A binder to this site on Imm1, an immunity protein from Variovorax, faces a mixed chemical problem. The target's strands display tryptophan, tyrosine, methionine and leucine side chains alongside acids and amides, and the neighboring loops expose backbone. Covering the nonpolar groups releases water favorably, while burying the polar ones is costly unless they find hydrogen-bond partners.

The target sequence, which may be one domain of the protein, is: MIDVTLNGELRAVASPQALRTALARFDADLPHYELWLCVPDGPSLCMLRSGPDAWLMHLRHPGDPGFTSEGDTARDGVAHYTLSNGQVDEYPLAWCIGLPRCHDAVVHFFASAGGRFDGVAWRES

The starting design is a nanobody: EVQLVESGGGLVQTGDSLRLSCAASGSTPSIFISAWFRQAPGKQRELVARVISQGSILYADFAKVRFTISRDTAKQTVYLQMSSLRPEDTAVYYCAVQTPAGHYWGQGTQVTVSS

Structure prediction before any mutation:
């Protein structure tokens, strides 16, 4: 069972297909968001999105140093992100990958019960 | 860089309560996950509880009824309220946080529960 949480609200997701549809609606309806997928006592995936920019953090288990997405390393600068607790943070644009690829990674995590998607370049933290 | 300072441990009797605190300081990146782990002598370190930035909490089975994790984001502090303590809760308790830059551990605080 995978917990899906959007901006602090638990979402009922019945299938990978339902999740992909939901992601398209989240992108259409919200200017930014923090999305978590959590396997209890297992892997977690965070997608953090601000407008067209989004990046991922994958943890294999509680306490894992984790993996962060690696986008275009030549991109300078930062984007600003509003977290669910109200904090506004800056993160490198170099970590950002396209939204369709973020969706692929999120759906893969859900369908595989916590797998890390090979279509993303990951940097170990 | 994040520094974590645990406090609130000590020697108590069976049935007592303790509140552990973990204050984050230094360069204060956004904390995505705050967690408590424990390690008893001769045992592997195990998760007690964790809270993600969105507020979702996970407890280990042994902790679900007797322990409560909470956060004070203004103080950048995470707490573990432990009630009805038992000798098997004797362990070093470690605070941990996850940020996009990495994860960080405190030095640990000893909790000893006597009969």
């Amino acid at each position: 069972m995978i917990d899906v949480t959007l901006n602090g609200e638990l979402r009922a997701v019945a299938s990978p297909q339902a999740l992909r549809t939901a992601l398209a609606r989240f992108d259409a309806d919200l200017p930014h968001y923090e999305l978590w997928l959590c396997v209890p006592d297992g892997p977690s995936l965070c997608m953090l999105r601000s407008g067209p920019d989004a990046w991922l953090m994958h943890l294999r288990h509680p306490g894992d140093p984790g993996f962060t997405s690696e986008g275009d390393t030549a991109r300078d600068g930062v984007a600003h992100y509003t977290l669910s607790n109200g904090q506004v943070d800056e993160y490198p644009l170099a970590w950002c990958i396209g939204l369709p690829r973020c969706h692929d990674a999120v759906v893969h995590f859900f369908a595989s019960a916590g797998g890390r998607f090979d279509g993303v370049a990951w940097r170990e933290s | 860089e994040v520094q974590l300072v645990e406090s609130g441990g000590g020697l108590v009797q069976t049935g007592d309560s303790l509140r552990l605190s973990c204050a984050a300081s230094g360069s204060t990146p956004s904390i995505f996950i705050s967690a408590w782990f424990r390690q008893a002598p001769g045992k592997q370190r195990e998760l007690v509880a964790r809270v993600i930035s969105q507020g979702s909490i996970l407890y280990a089975d042994f902790a679900k009824v007797r322990f409560t994790i909470s956060r004070d984001t203004a103080k950048q502090t995470v707490y573990l309220q432990m009630s009805s303590l038992r000798p098997e809760d004797t362990a070093v308790y470690y605070c941990a946080v996850q940020t996009p830059a990495g994860h960080y551990w405190g030095q640990g605080t000893q909790v000893t529960v006597s009969s």

All structures and binding outcomes here are predicted by a model, and none is measured. Each round is compared with the parent sequence, meaning the best design up to that point.

Round 1 makes S53K in the binder's CDR2 and is predicted to bind far worse. Ser53 hydrogen-bonds to target Glu34, whereas the lysine variant has no reliable modelled placement. Although lysine could in principle pair with that acid, its length may be a poor fit.

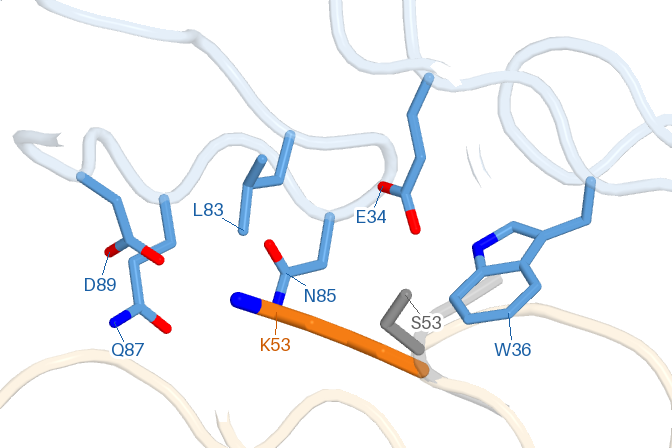
S53K is shown near target Glu34, Trp36 and Asn85, with the old side chain in gray, the new one in orange and target residues in blue. Only one of the repeated predictions is pictured each time, with dashes for its possible hydrogen bonds; some don't hold up in repeat predictions, and the text doesn't count them.

Round 2, I52V+S53R+P100I, scores far below the parent sequence. Beforehand, CDR2's Ile52 rests on target Trp36, Ser53 bonds to target Glu34, and CDR3's Pro100 lies against target Trp55, Tyr91 and Trp95. The new complex is too uncertain to interpret, and the three effects cannot be separated.

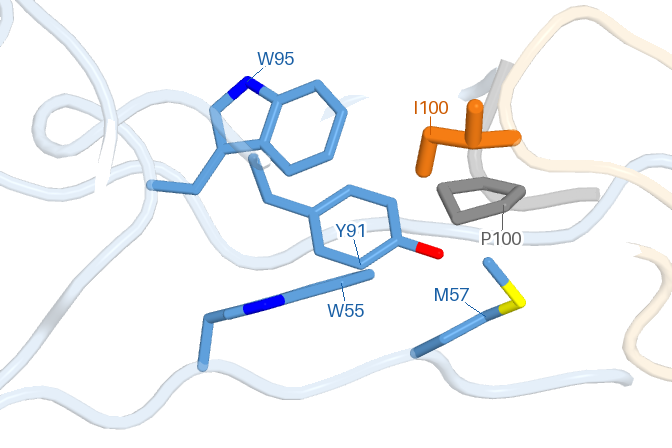
P100I is shown with target Trp55, Met57, Tyr91 and Trp95.

In round 3, the CDR2 combination S53H+Q54I+L58K is predicted to bind more weakly. It replaces the serine that bonds to target Glu34, the glutamine that bonds to the backbone of target Gly8 and Glu34, and a leucine that grazes target Pro40 and Asp41. Lost hydrogen bonds are a plausible cause, but no dependable structure shows what the replacements do.

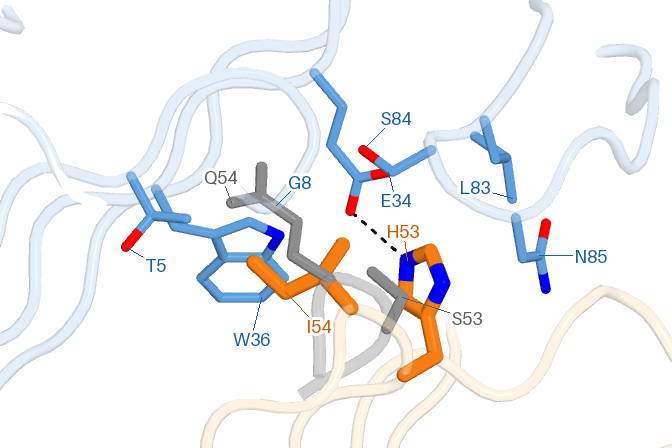
Q54I and S53H are shown with target Thr5, Gly8, Glu34 and Trp36.

L58F+P100L, in round 4, is expected to hurt badly. It enlarges both the peripheral Leu58 and the proline facing the target's aromatic cluster, and the model cannot settle on a binding mode. Crowding at binder position 100 would fit this result and round 2, though neither isolates it.

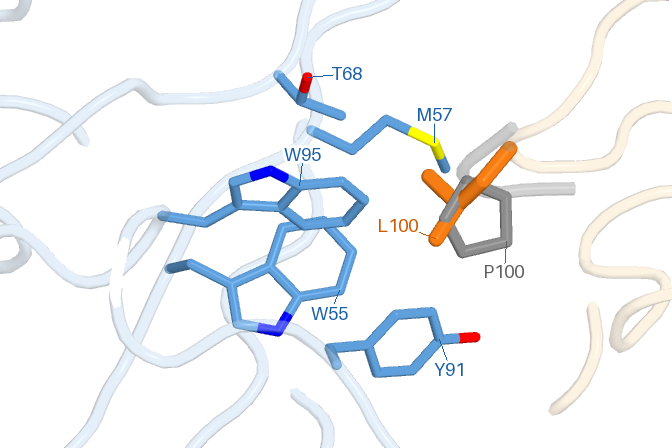
P100L is shown among target Trp55, Met57, Thr68, Tyr91 and Trp95.

Round 5 puts A101R+G102P into CDR3 and is predicted to be strongly deleterious. Neither original residue holds a steady contact, and the variant's placement is uncertain, so contacts do not explain the loss. Proline may forbid a loop shape that glycine allows.

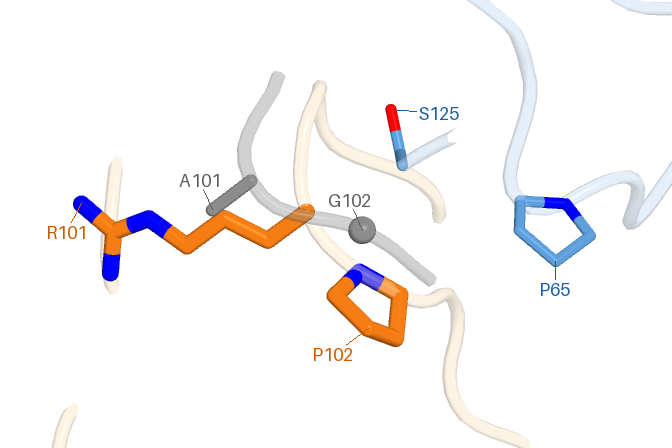
A101R and G102P are shown near target Pro65 and Ser125.

With S53Y, round 6 is predicted to bind worse. The tyrosine touches target Asn85 but gives up the bond to Glu34, while the binder's neighboring Gln54 loses its contacts with target Thr5, Gly8 and Trp36. Together with the lysine result, this suggests that a large residue here displaces CDR2.

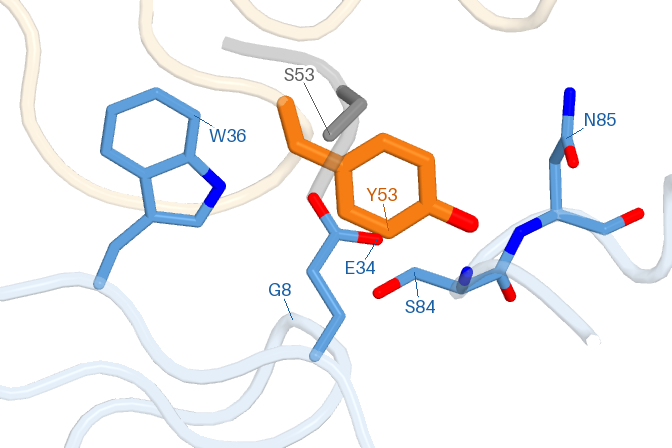
S53Y is shown with target Glu34, Trp36, Ser84 and Asn85.

Round 7, R50I in CDR2, scores far below the parent sequence. Arg50 only brushes target Cys38, yet the isoleucine variant cannot be placed reliably. So light a contact does not account for the drop, and the arginine may instead support the binder's own loops.

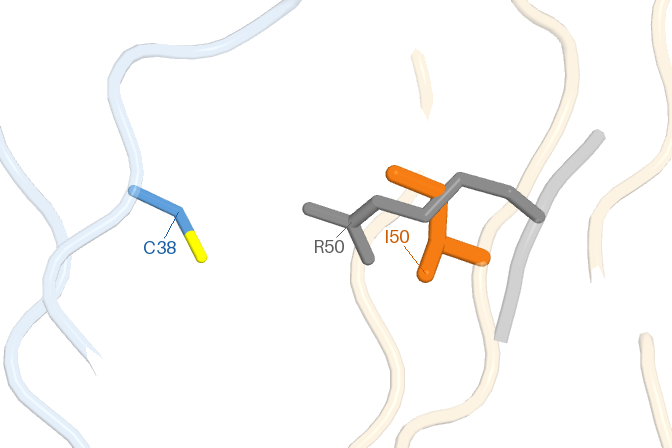
R50I is shown beside target Cys38.

Q54V+G102Q is predicted to be deleterious in round 8. Val54 still touches target Thr5, Gly8, Glu34 and Trp36 and adds Ser84, but glutamine's hydrogen bonds to the target backbone are gone. Binder position 102 has no steady contact before or after. The missing bonds are a reasonable explanation, although losing the glycine could also matter.

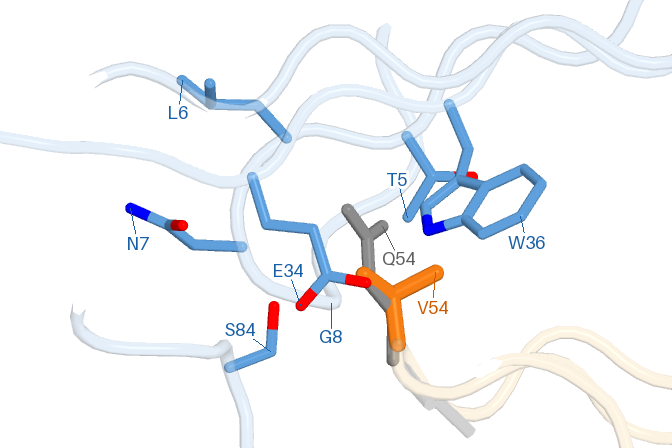
Q54V is shown with target Thr5, Gly8, Glu34, Trp36 and Ser84.

Round 9 makes P100A and is predicted to bind better. Alanine keeps proline's contacts with target Trp55, Tyr91 and Trp95, so a methyl group appears sufficient. Elsewhere, binder Phe32 leaves target Cys46 and Trp55, and binder Gln54 trades target Thr5 for Asn85. The gain may reflect less crowding or a freer CDR3 backbone. P100A enters the parent sequence.

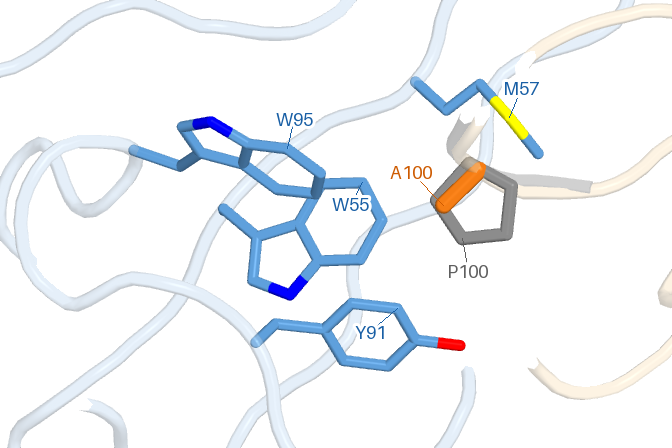
P100A is shown with target Trp55, Met57, Tyr91 and Trp95.

In round 10, I52M+A101Q scores above the parent sequence. Met52 retains isoleucine's contact with target Trp36 and also reaches Cys38, as suits a longer, flexible nonpolar chain. Ala101 skims target Ser125, while Gln101 has no steady partner. Binder Gln54 gains a hydrogen bond to target Thr5 and leaves Asn85, and binder Ser30 loses its backbone bond to target Asp89. Methionine offers the more visible explanation, but neither mutation is tested alone, and both are carried forward.

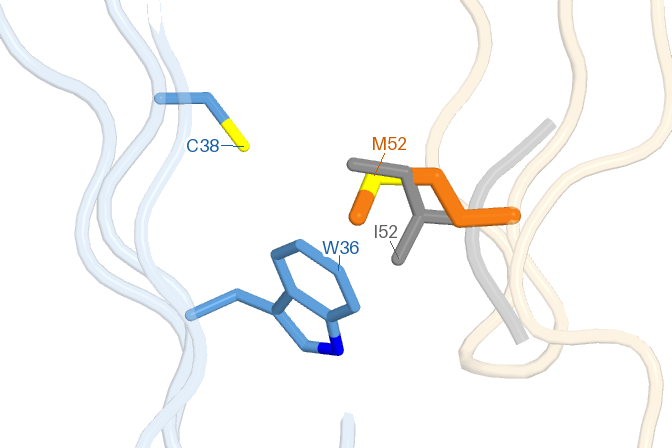
I52M is shown beside target Trp36 and Cys38.

Q98W in CDR3, round 11, is predicted to bind more weakly. Like glutamine, tryptophan touches target Leu59, but it adds Gly63 and bonds to the backbone of Asp64 in place of Pro65. Binder Phe37 loses target Pro62, and binder His103 shifts from target Gly63 to Pro65. In this setting, the large ring seems to disturb the fit along that target loop.

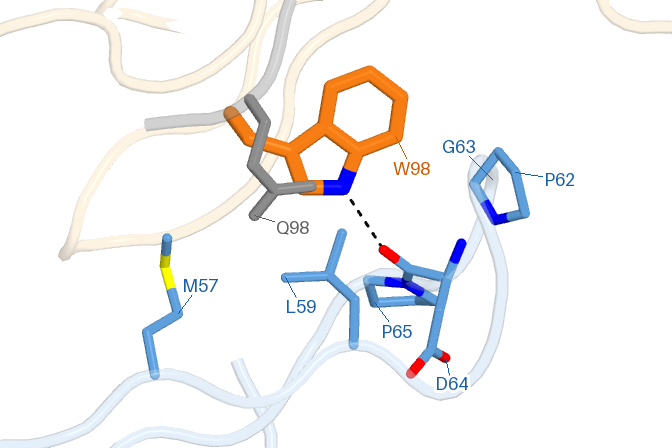
Q98W is shown with target Met57, Leu59 and the loop from Pro62 to Pro65.

Round 12 makes F32L in CDR1, which is expected to hurt. Phenylalanine spans target Trp36, Met57, Leu83 and Tyr91, whereas leucine reaches only Met57. New hydrogen bonds from CDR3 to target Asp64 and Ser125 apparently do not repay the lost nonpolar burial.

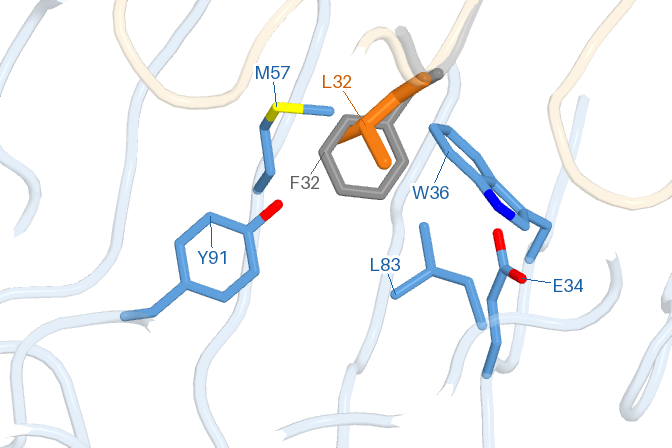
F32L is shown among target Trp36, Met57, Leu83 and Tyr91.

P29F, in round 13, is predicted to be neutral. This CDR1 proline has no steady contact, and phenylalanine reaches target Tyr91 as binder Ser30 regains its backbone bond to target Asp89. However, binder Phe32 loses that same tyrosine, so the changes may cancel. The parent sequence stays as it is.

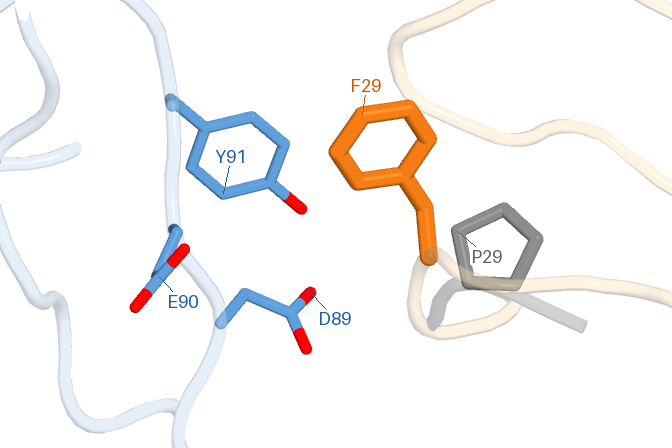
P29F is shown near target Asp89, Glu90 and Tyr91.

Round 14, T99L in CDR3, scores about level with the parent sequence. Either side chain only grazes target Met57, which suggests that the extra hydrophobic surface goes unused. Binder Ser30 again recovers its backbone bond to target Asp89 without evident benefit, and the mutation is not kept.

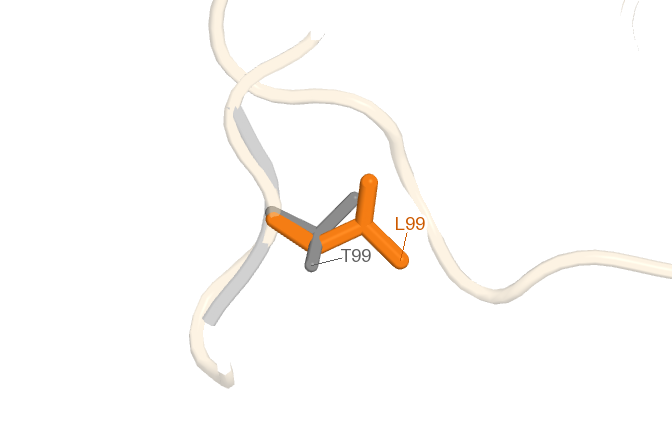
T99L is shown with no target residue close enough to draw.

With H103Y in CDR3, round 15 is predicted to bind far worse. Tyrosine keeps histidine's contact with target Gly63 and adds Pro65. The contacts leave this loss unexplained, and they show that touching more of the target need not improve a prediction.

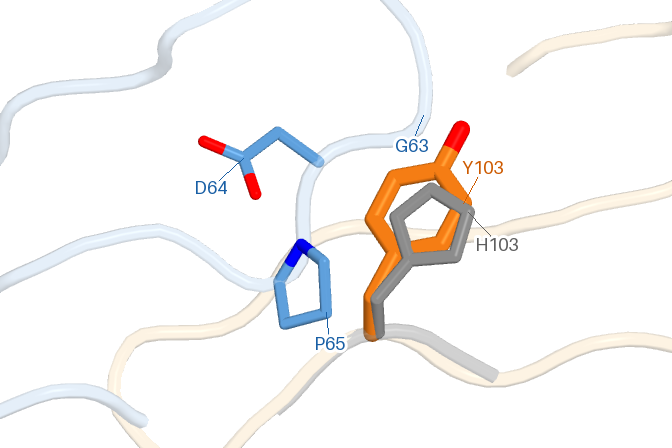
H103Y is shown beside target Gly63, Asp64 and Pro65.

Round 16 combines P29F+F32L+Q98W and is predicted to bind far more tightly. Where Pro29 has no partner, Phe29 meets target Tyr91 and Trp95. Leu32 gives up phenylalanine's contacts with target Trp36 and Tyr91 but holds Met57 and Leu83 and adds Trp55. Trp98 keeps glutamine's contact with target Leu59 and its bond to the Pro65 backbone, adding Met57, Gly63 and a bond to the Asp64 backbone.

Around them, binder Ile33 gains target Met57 and Leu59, and binder Ser30 regains its backbone bond to target Asp89. Binder Ala100 and His103 release target Trp95 and Gly63, respectively. Singly, these mutations are predicted to be neutral or deleterious, so the benefit depends on combining them. One inference is that shrinking residue 32 lets the binder settle so that both new rings fit. All three join the parent sequence.

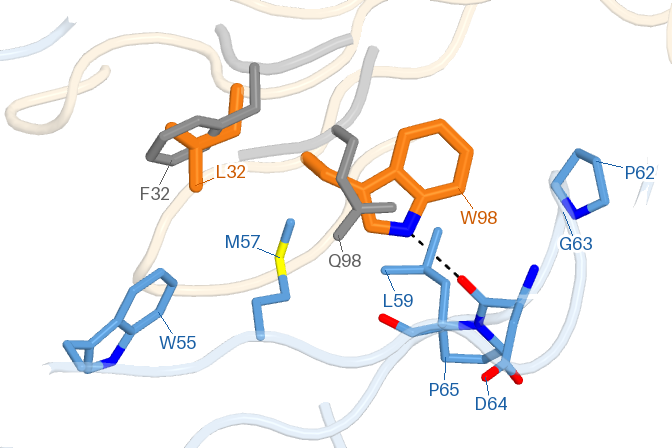
F32L and Q98W are shown with target Trp55, Met57, Leu59, Asp64 and Pro65.

In round 17, I33W+G102L is predicted to be strongly deleterious. CDR1's Ile33 sits against target Trp36, Met57 and Leu59, while Gly102 just reaches target Ser125. The variant yields no trustworthy complex. Tryptophan may overfill the interface, or leucine may strain CDR3, and neither mutation is kept.

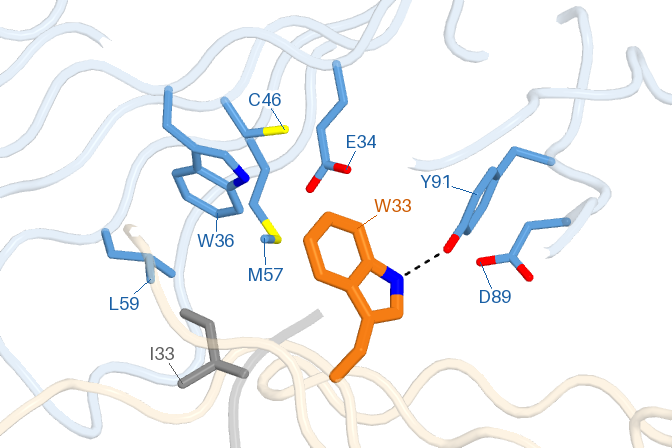
I33W is shown with target Glu34, Trp36, Met57 and Leu59.

The best design overall comes from round 16 and carries P29F+F32L+I52M+Q98W+P100A+A101Q. It is predicted to bind far better than the starting design, and its interface is modelled with confidence.

Its sequence is: EVQLVESGGGLVQTGDSLRLSCAASGSTFSILISAWFRQAPGKQRELVARVMSQGSILYADFAKVRFTISRDTAKQTVYLQMSSLRPEDTAVYYCAVWTAQGHYWGQGTQVTVSS

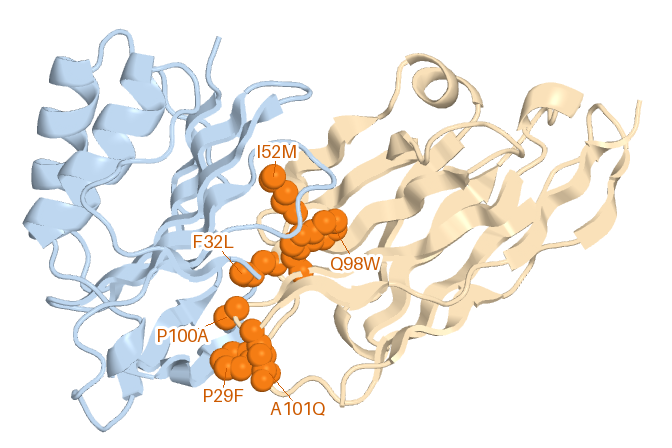
The final complex is shown with the target in pale blue, the binder in pale orange and the side chains that differ from the start as orange spheres.

The predictions favor a binder that covers the target's nonpolar strands with side chains sized as a group. Binder Leu32 and Ile33 supply medium aliphatic chains around target Met57, and flexible Met52 spans target Trp36 and Cys38. An aromatic ring at binder position 29 meets target Tyr91 and Trp95, while tryptophan at 98 combines packing with bonds to the backbone of target Asp64 and Pro65. The residues at 29, 32 and 98 are best transferred together. Binder position 100 favors a small alanine against target Trp55 and Tyr91.

Around this core, the favored design keeps binder Ser53 bonded to target Glu34 and Trp36, Gln54 to target Thr5, and the untested Ser30 to target Gln87 and Asp89. The predictions argue against bulk at binder position 53, isoleucine in place of Arg50 and tyrosine in place of His103. Less firmly, because the evidence comes from combined mutations, they also discourage larger residues at 33 and 100, nonpolar replacements for Gln54 and the loss of Gly102.